# Editing an antibody Fv against LptA

The target is lipopolysaccharide export system protein LptA from Pasteurellaceae.

Target sequence: MKLVSNKILFLATMVLASSSAFALKDDVNQPINIVSDNQSLDMEKSVVTFTDNVVITQGSIVIKANKVVITRPAEKSGKKETVEAFGTPVTFHQQLDNGKPVDGKANKVHYDLGNEFLTLTNNAELKQLDSKINGSVITYDVKKQQLKANGNGKSRVTTVLIPSQLQQAKGK

Starting Fv, each chain numbered sequentially: VH: DVQLQESGPSLVKPSQTLSLTCSVTGDSVKSGLWSWIRKFPGNRLEYMGYVMSKKNTYYNPSLKSRISITRDTSKNQYYLDLNSVTTEDTATYYCANELLDYWGQGTLVTVSA VL: DIVLTQSPATLSVTPGNSVSLSCRASQSVNNHLHWYQQKSHESPRLLIKYADTLESGIPSRFRGRGRGTRFRLSINSVETEDFGMYFCQQDFDSPLTFGGGTKLEIK

Predicted structure:
Amino acid sequence: MKLVSNKILFLATMVLASSSAFALKDDVNQPINIVSDNQSLDMEKSVVTFTDNVVITQGSIVIKANKVVITRPAEKSGKKETVEAFGTPVTFHQQLDNGKPVDGKANKVHYDLGNEFLTLTNNAELKQLDSKINGSVITYDVKKQQLKANGNGKSRVTTVLIPSQLQQAKGK
Amino acid sequence: DVQLQESGPSLVKPSQTLSLTCSVTGDSVKSGLWSWIRKFPGNRLEYMGYVMSKKNTYYNPSLKSRISITRDTSKNQYYLDLNSVTTEDTATYYCANELLDYWGQGTLVTVSA
Amino acid sequence: DIVLTQSPATLSVTPGNSVSLSCRASQSVNNHLHWYQQKSHESPRLLIKYADTLESGIPSRFRGRGRGTRFRLSINSVETEDFGMYFCQQDFDSPLTFGGGTKLEIK
Repeated sequence: MKLVSNKILFLATMVLASSSAFALKDDVNQPINIVSDNQSLDMEKSVVTFTDNVVITQGSIVIKANKVVITRPAEKSGKKETVEAFGTPVTFHQQLDNGKPVDGKANKVHYDLGNEFLTLTNNAELKQLDSKINGSVITYDVKKQQLKANGNGKSRVTTVLIPSQLQQAKGK
Repeated sequence: DVQLQESGPSLVKPSQTLSLTCSVTGDSVKSGLWSWIRKFPGNRLEYMGYVMSKKNTYYNPSLKSRISITRDTSKNQYYLDLNSVTTEDTATYYCANELLDYWGQGTLVTVSA
Repeated sequence: DIVLTQSPATLSVTPGNSVSLSCRASQSVNNHLHWYQQKSHESPRLLIKYADTLESGIPSRFRGRGRGTRFRLSINSVETEDFGMYFCQQDFDSPLTFGGGTKLEIK
């Protein structure tokens, strides 16, 4: 129980550790810059759509996608923006405070700024160094610091751990 | 601002291939997910699948061996082919964009001898 | 597949009264639950996205709530234009699935 729980916690910590949570907090306060080949604005729906070769940056966060849709709710609603990205795949990159990268990919990414909740859907992968998690859906709840990966009836969650990357001391 | 319109036959014989076209205006089929959904008699909705590119498609496992979804970016259209239809494939067929916030008006396809 | 179960199947209401429709998911979909209205001979119309976010152009008498496996759509002071079918839909995991629907009809 403890040993299995520690390994699960360590993997979650290594991929989306407190450094990741701290980096996410620091990164989310930075300006959002978006570059794309085309964009359109629907003033009535308060939706901005970016198409082709889309690159989003915010601090150390880099998202690359084929299409990004940003929805801005009415200010009176009290809700925050959502970002939806689509690609083959959408890629996510972030530099943690410890200098190590976190890389993700999926065919769809949804980020809810108000709830600080990230969802990677369809062929989802999160990777740090050579360690990775694959699933049909991967979610990260920034507030709870919880990483979850789910399979579906056809595909299961897979995890690759690199033992040398899990231990600081040579251990004896 | 985005508009989708289904077209194709309203009557198909059993064992034939049902082929439908979705014409898109106000957005490009080169990017994003372009979906097909059908509604059976009795109001049951079934998500059929999507196309993003030639190598990136998704098909509902219930249809996997019979369904093909393709696109033509020069015409800004995408297509549904459903092979070996039976009377159980009688439904109203809809095309829709990636967020399912824009739908075509739907086309009823009846499979009957 | 994630099964969405809607209740009641039919709901009869006098215009001016308020109603609440239920959608239950067989497993958590977080807030990836959306609500559609479909009137006779029309295509589905998105009302609520991500459990509680009102789609542009939808009257404020519609309200969604829920997270995880239990969701509700409320309509305050039902109007005659609101009668029709209501579906919930999830896109948390593939395949995307719809509920069986609730028919809202005049009492």

All structures and binding outcomes here are computed predictions, with no experimental measurements behind them.

## 1. VH S31R + VL S56D

VH S31 hydrogen-bonds to target D52 and rests against N66; VL S56 contacts target K45 and the E44 backbone. How does this variant bind compared with the starting design?

Prediction: Far more weakly. No reliable pose emerges. Arginine's bulk or aspartate's charge could disrupt the serine contacts.

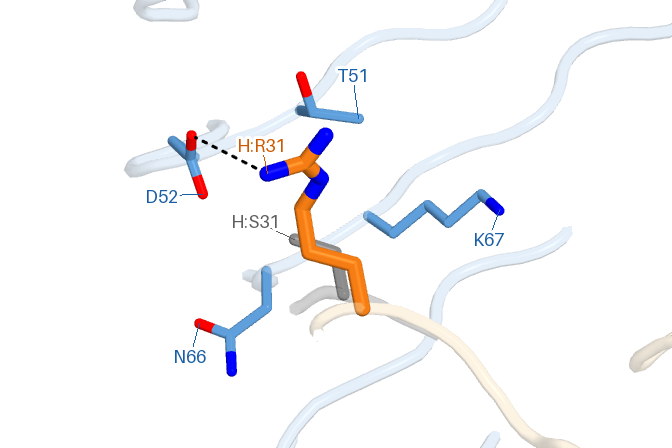
VH S31R near target D52 and N66, with the old side chain gray, the new one orange and target residues blue. Throughout, dashed lines are the polar contacts of just the one model drawn; the description keeps to bonds found in a majority of the models.

## 2. VH G32Y + VL N30Y

VH G32 grazes target K67 and F86, and VL N30 lies against target F117. Is this variant a stronger binder than the starting design?

Prediction: No, weaker. VH Y32 reaches target T51 and K67, and VL Y30 keeps F117. However, the VH D27 salt bridge to K67, L33 packing on F86 and Y50 hydrogen bond to N122 disappear, suggesting that added bulk displaces useful contacts.

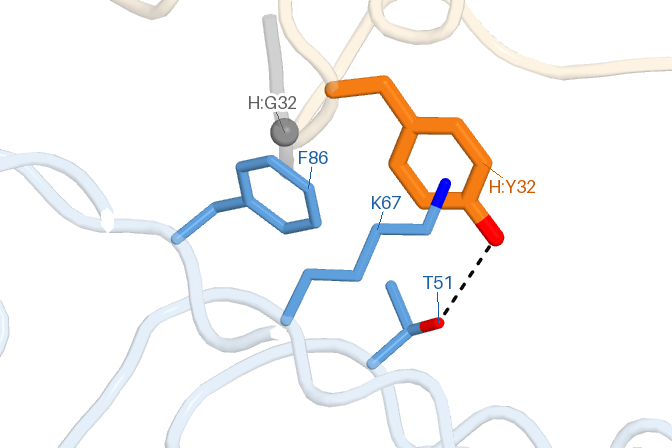
VH G32Y beside target T51, K67 and F86.

## 3. VH S53G

VH S53, in CDR-H2, only brushes target T88. Is a colleague right to expect poorer binding with glycine?

Prediction: No, it binds more strongly and becomes the current lead. VH G53 makes no lasting target contact, so contacts do not explain the gain; the loop may settle differently.

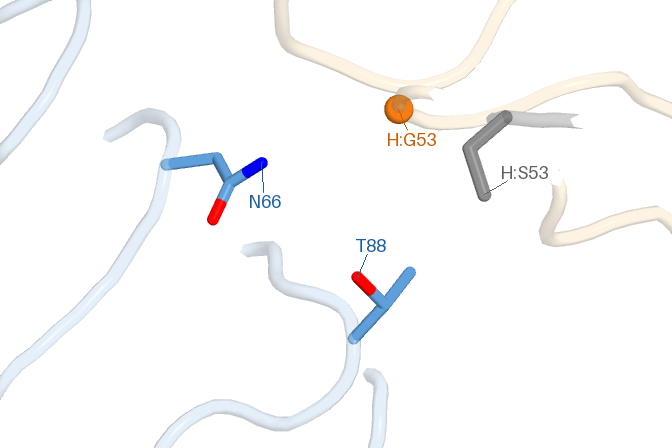
VH S53G near target N66 and T88.

## 4. VH M52S

Neighboring VH M52 spreads across target F86, G87, T88 and N107. How does serine affect binding?

Prediction: Very negatively. The model finds no convincing placement. Serine is probably too short and polar to cover this patch.

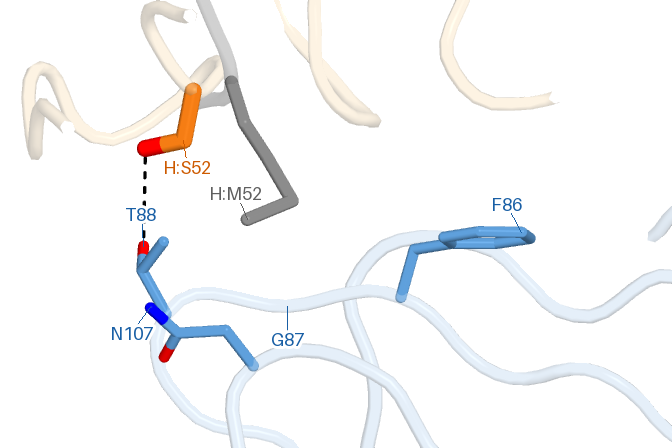
VH M52S with target F86, G87, T88 and N107.

## 5. VH M52L + VL N31L

VH M52 covers that same patch, while VL N31 sits at the edge of target D112. Do two leucines improve recognition?

Prediction: No, recognition is essentially unaffected, and the lead stays. VH L52 retains target G87 and T88, VL L31 skims D112 and N115, and VL D52 gains a backbone hydrogen bond to K79. Leucine plausibly preserves enough of methionine's hydrophobic cover.

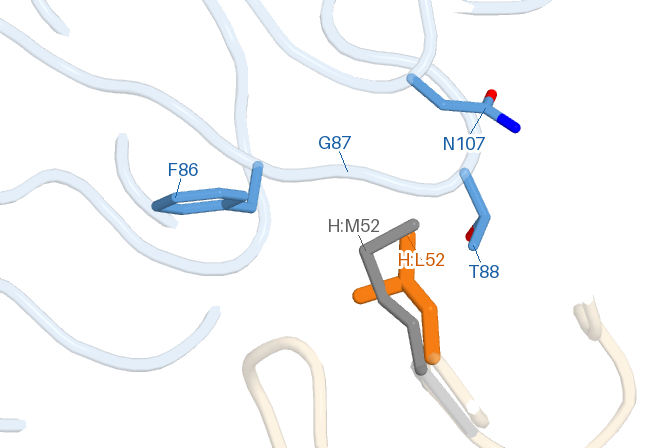
VH M52L with target F86, G87, T88 and N107.

## 6. VH M52S + VH Y102D

VH M52 lies over target F86 to T88, and VH Y102 leans on target K45. How does this variant compare with the current lead?

Prediction: It binds far more weakly, without a dependable pose. VH M52S did that alone, so the effect of Y102D cannot be read.

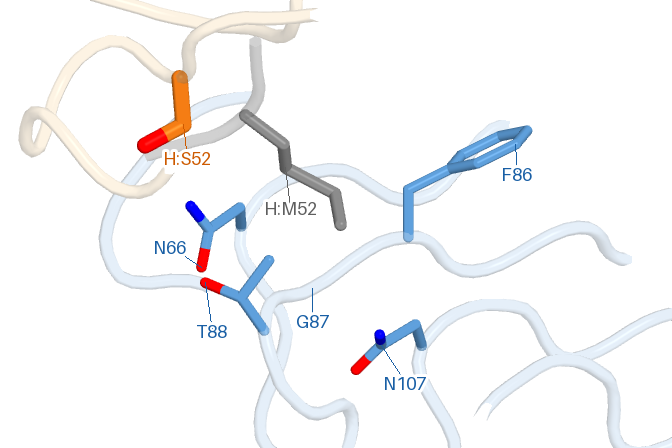
VH M52S near target N66, F86, G87, T88 and N107.

## 7. VH E98L

VH E98, in CDR-H3, forms a salt bridge with target K67 and also touches F86. Does leucine make a stronger binder?

Prediction: No, a much weaker one. Its position on the target is uncertain. Leucine could suit F86 but cannot balance the lysine's charge, which is the likely problem.

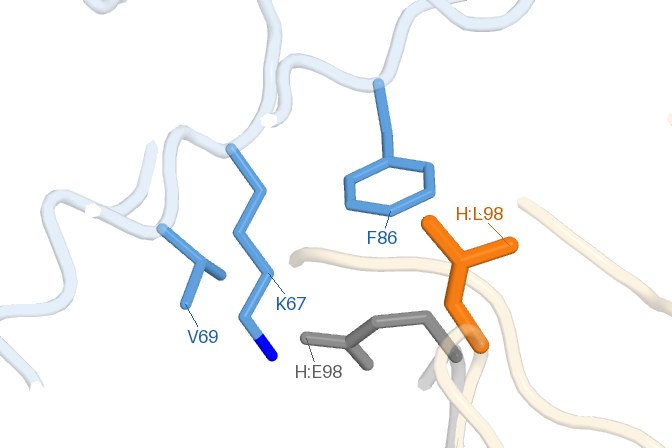
VH E98L laid onto the earlier design's pose, with target K67, V69 and F86.

## 8. VH M52Q

VH M52 offers a flexible, nonpolar surface to target F86 and its neighbors. Is it true that glutamine binds more poorly?

Prediction: Yes. VH Q52 touches target T88 and hydrogen-bonds to the G87 and N107 backbones, but leaves F86. Taken with serine and leucine, this suggests that both size and hydrophobicity matter.

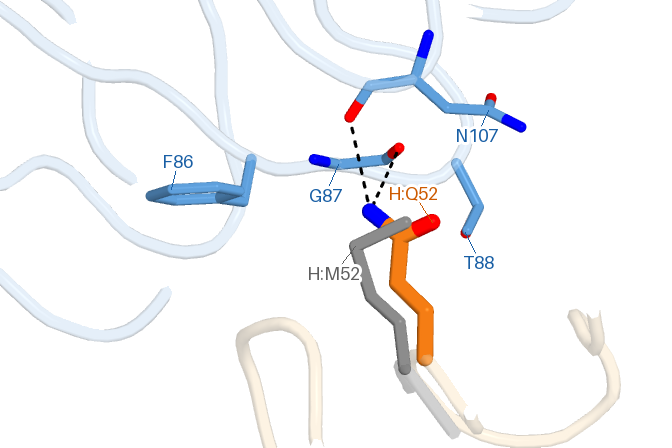
VH M52Q with target F86, G87, T88 and N107.

## 9. VH D27Q

VH D27, in CDR-H1, also pairs with target K67. What does glutamine do to binding?

Prediction: It weakens it greatly, leaving no trustworthy pose. A neutral amide apparently cannot replace the salt bridge, echoing VH E98L.

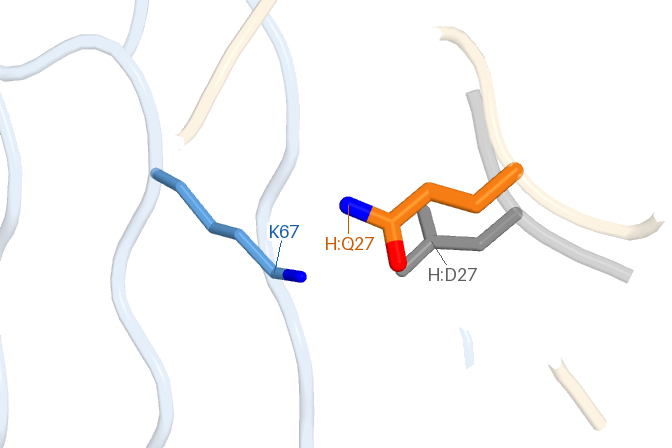
VH D27Q beside target K67.

## 10. VH L33M + VL N30E

VH L33 rests on target F86, and VL N30 on target F117. Do these edits improve recognition?

Prediction: Yes, and the variant becomes the current lead, retaining VH G53. Both new residues keep the same partners, so contacts do not explain the gain. Flexible methionine may fit the ring better, but neither edit is tested alone.

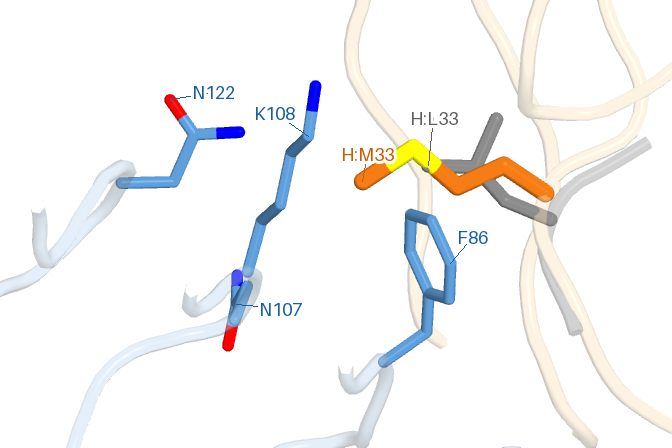
VH L33M near target F86, N107, K108 and N122.

## 11. VL N31T + VL F92Y

In the current lead, VL N31 hydrogen-bonds to target D112, and VL F92 covers target T119, V137 and T139. How does the variant compare?

Prediction: It binds more weakly. VL T31 lets go of the target, while VL Y92 gains a hydrogen bond to N150 but leaves T119. VH K30 and S31 also lose target D52. The new bond seemingly cannot repay these losses.

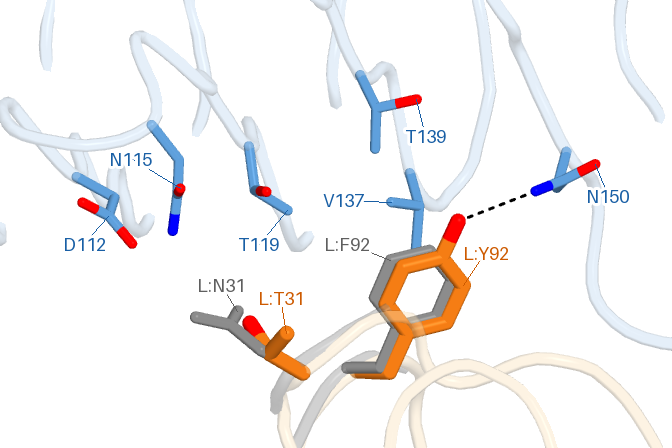
VL F92Y + VL N31T near target D112, T119, V137, T139 and N150.

## 12. VL T53I + VL E55G

In CDR-L2, VL T53 touches target K79 and VL E55 forms a salt bridge with target K45. Is the variant a stronger binder?

Prediction: No, about equivalent, so the lead stays. VL I53 shifts to target P73, the K45 bridge goes, and VH S31 loses its bond to target D52. That bridge may be dispensable, or the new packing may compensate.

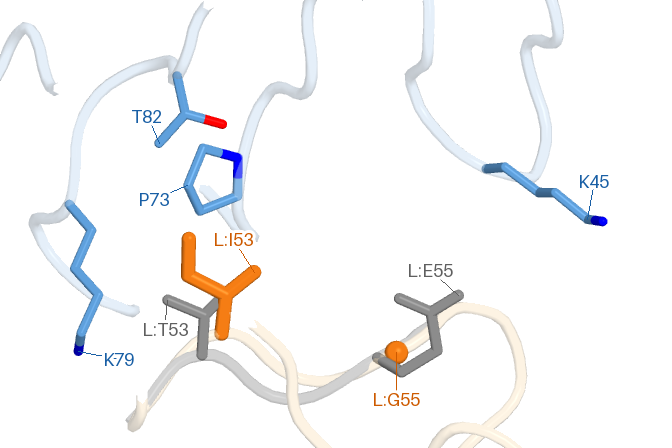
VL T53I + VL E55G near target K45, P73, K79 and T82.

## 13. VH M33W + VH Y102E

VH M33 sits against target F86, and VH Y102 hydrogen-bonds to target K45. Would a colleague be right to expect poorer binding?

Prediction: Yes. VH W33 extends to target N107 and K108, VH E102 pairs with K45, and VL gains hydrogen bonds to H110 and T121. Yet VH K30 and S31 lose their hold around target D52 and N66. Tryptophan may shift the fit, though either edit could be responsible.

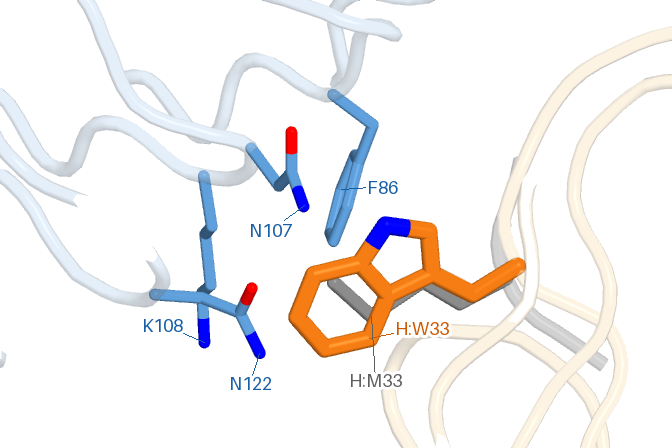
VH M33W near target F86, N107, K108 and N122.

## 14. VH L99F + VL S56D

VH L99 contacts target F86; VL S56 meets target K45 and the E44 backbone. How is binding affected?

Prediction: Negatively. VH F99 reaches target V69 and E84 as well as F86. VL D56 pairs with target K79 while VL D52 loses that bridge, and VH S31 loses its contacts. Trading one bridge for another probably adds little while sacrificing the serine's hydrogen bond.

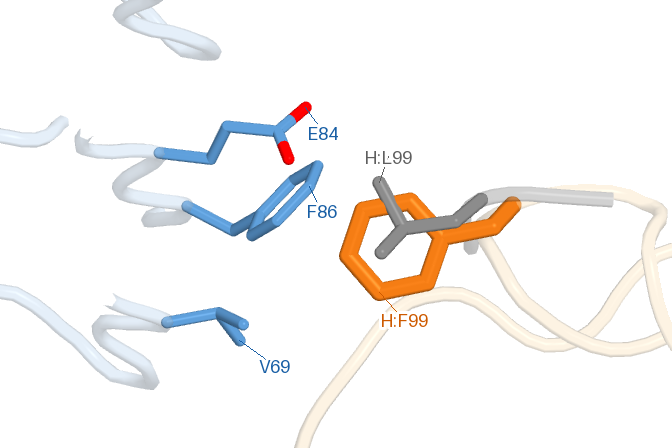
VH L99F with target V69, E84 and F86.

## 15. VH G53P + VL S94Y

VH G53 has no stable target partner, and VL S94, in CDR-L3, hydrogen-bonds to target N122. Does recognition improve?

Prediction: Yes, and this becomes the current lead. VL Y94 lies against target T121 and N122, VL F92 gains a backbone hydrogen bond to T121, and VH P53 grazes N66 and T88. Aromatic packing or a stiffer loop may outweigh the VH K30 and S31 contacts, which are lost here too.

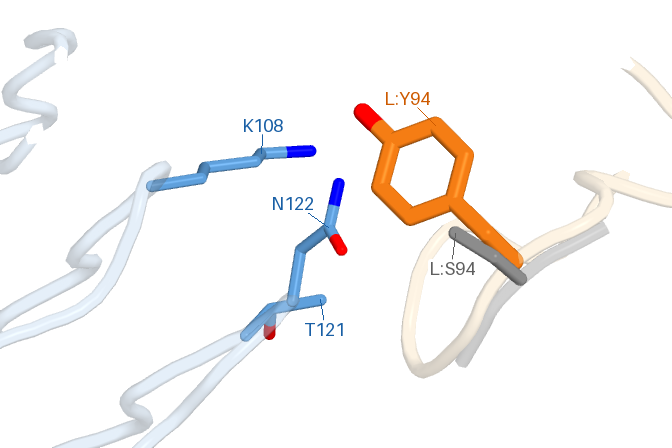
VL S94Y near target K108, T121 and N122.

## 16. VH N56Q + VL E55A

VH N56 touches target T88, and VL E55 pairs with target K45. How does this variant bind compared with the current lead?

Prediction: About equally, so the lead stays. VH Q56 keeps T88. Target K45 loses its bridges to VL E55 and VH D101, and VL S56 releases the E44 backbone, suggesting that this loop contributes little.

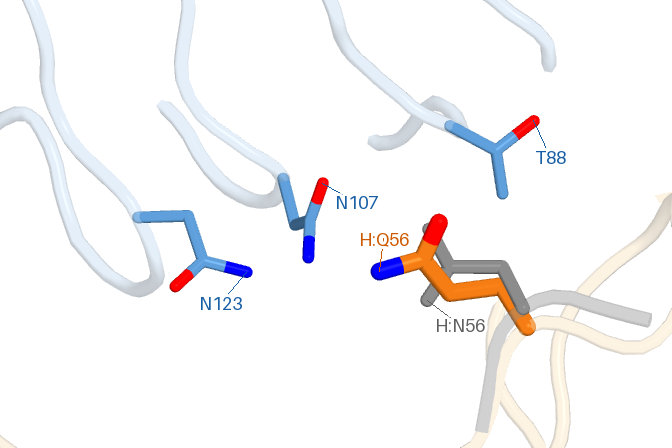
VH N56Q near target T88, N107 and N123.

## What this target wants

Variant 15 is the best overall and is predicted to bind far better than the start. It carries VH L33M + S53P and VL N30E + S94Y.

Final sequence: VH: DVQLQESGPSLVKPSQTLSLTCSVTGDSVKSGMWSWIRKFPGNRLEYMGYVMPKKNTYYNPSLKSRISITRDTSKNQYYLDLNSVTTEDTATYYCANELLDYWGQGTLVTVSA VL: DIVLTQSPATLSVTPGNSVSLSCRASQSVENHLHWYQQKSHESPRLLIKYADTLESGIPSRFRGRGRGTRFRLSINSVETEDFGMYFCQQDFDYPLTFGGGTKLEIK

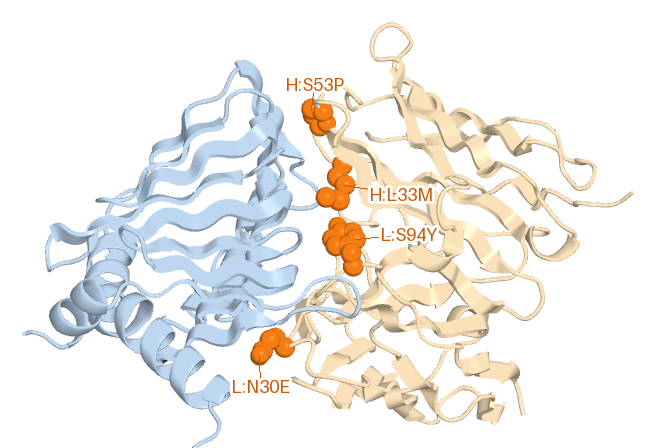
The final complex, with the target pale blue, the binder pale orange and side chains that differ from the start as orange spheres.

The predictions favor acidic side chains at VH 27 and 98, both facing target K67. Around target F86 to T88, they favor medium-sized hydrophobic residues: VH M33, L99 and M52, where leucine also appears tolerated.

On VL, the favored design places F92 over target T119, V137 and T139, Y94 against T121 and N122, and E30 against F117. VL H32, Y50 and D91 hold target T119, E84 and K108 respectively, though none is tested by an edit. Proline at VH 53 and the other gains from paired edits cannot be credited individually.

The predictions argue against removing either charge facing target K67, or putting serine or glutamine at VH 52. Variants with large aromatics at VH 32, 33 or 99 also fare worse, although each carries a second edit. Salt bridges to target K45 appear more expendable, and extra contacts alone do not ensure better predicted binding.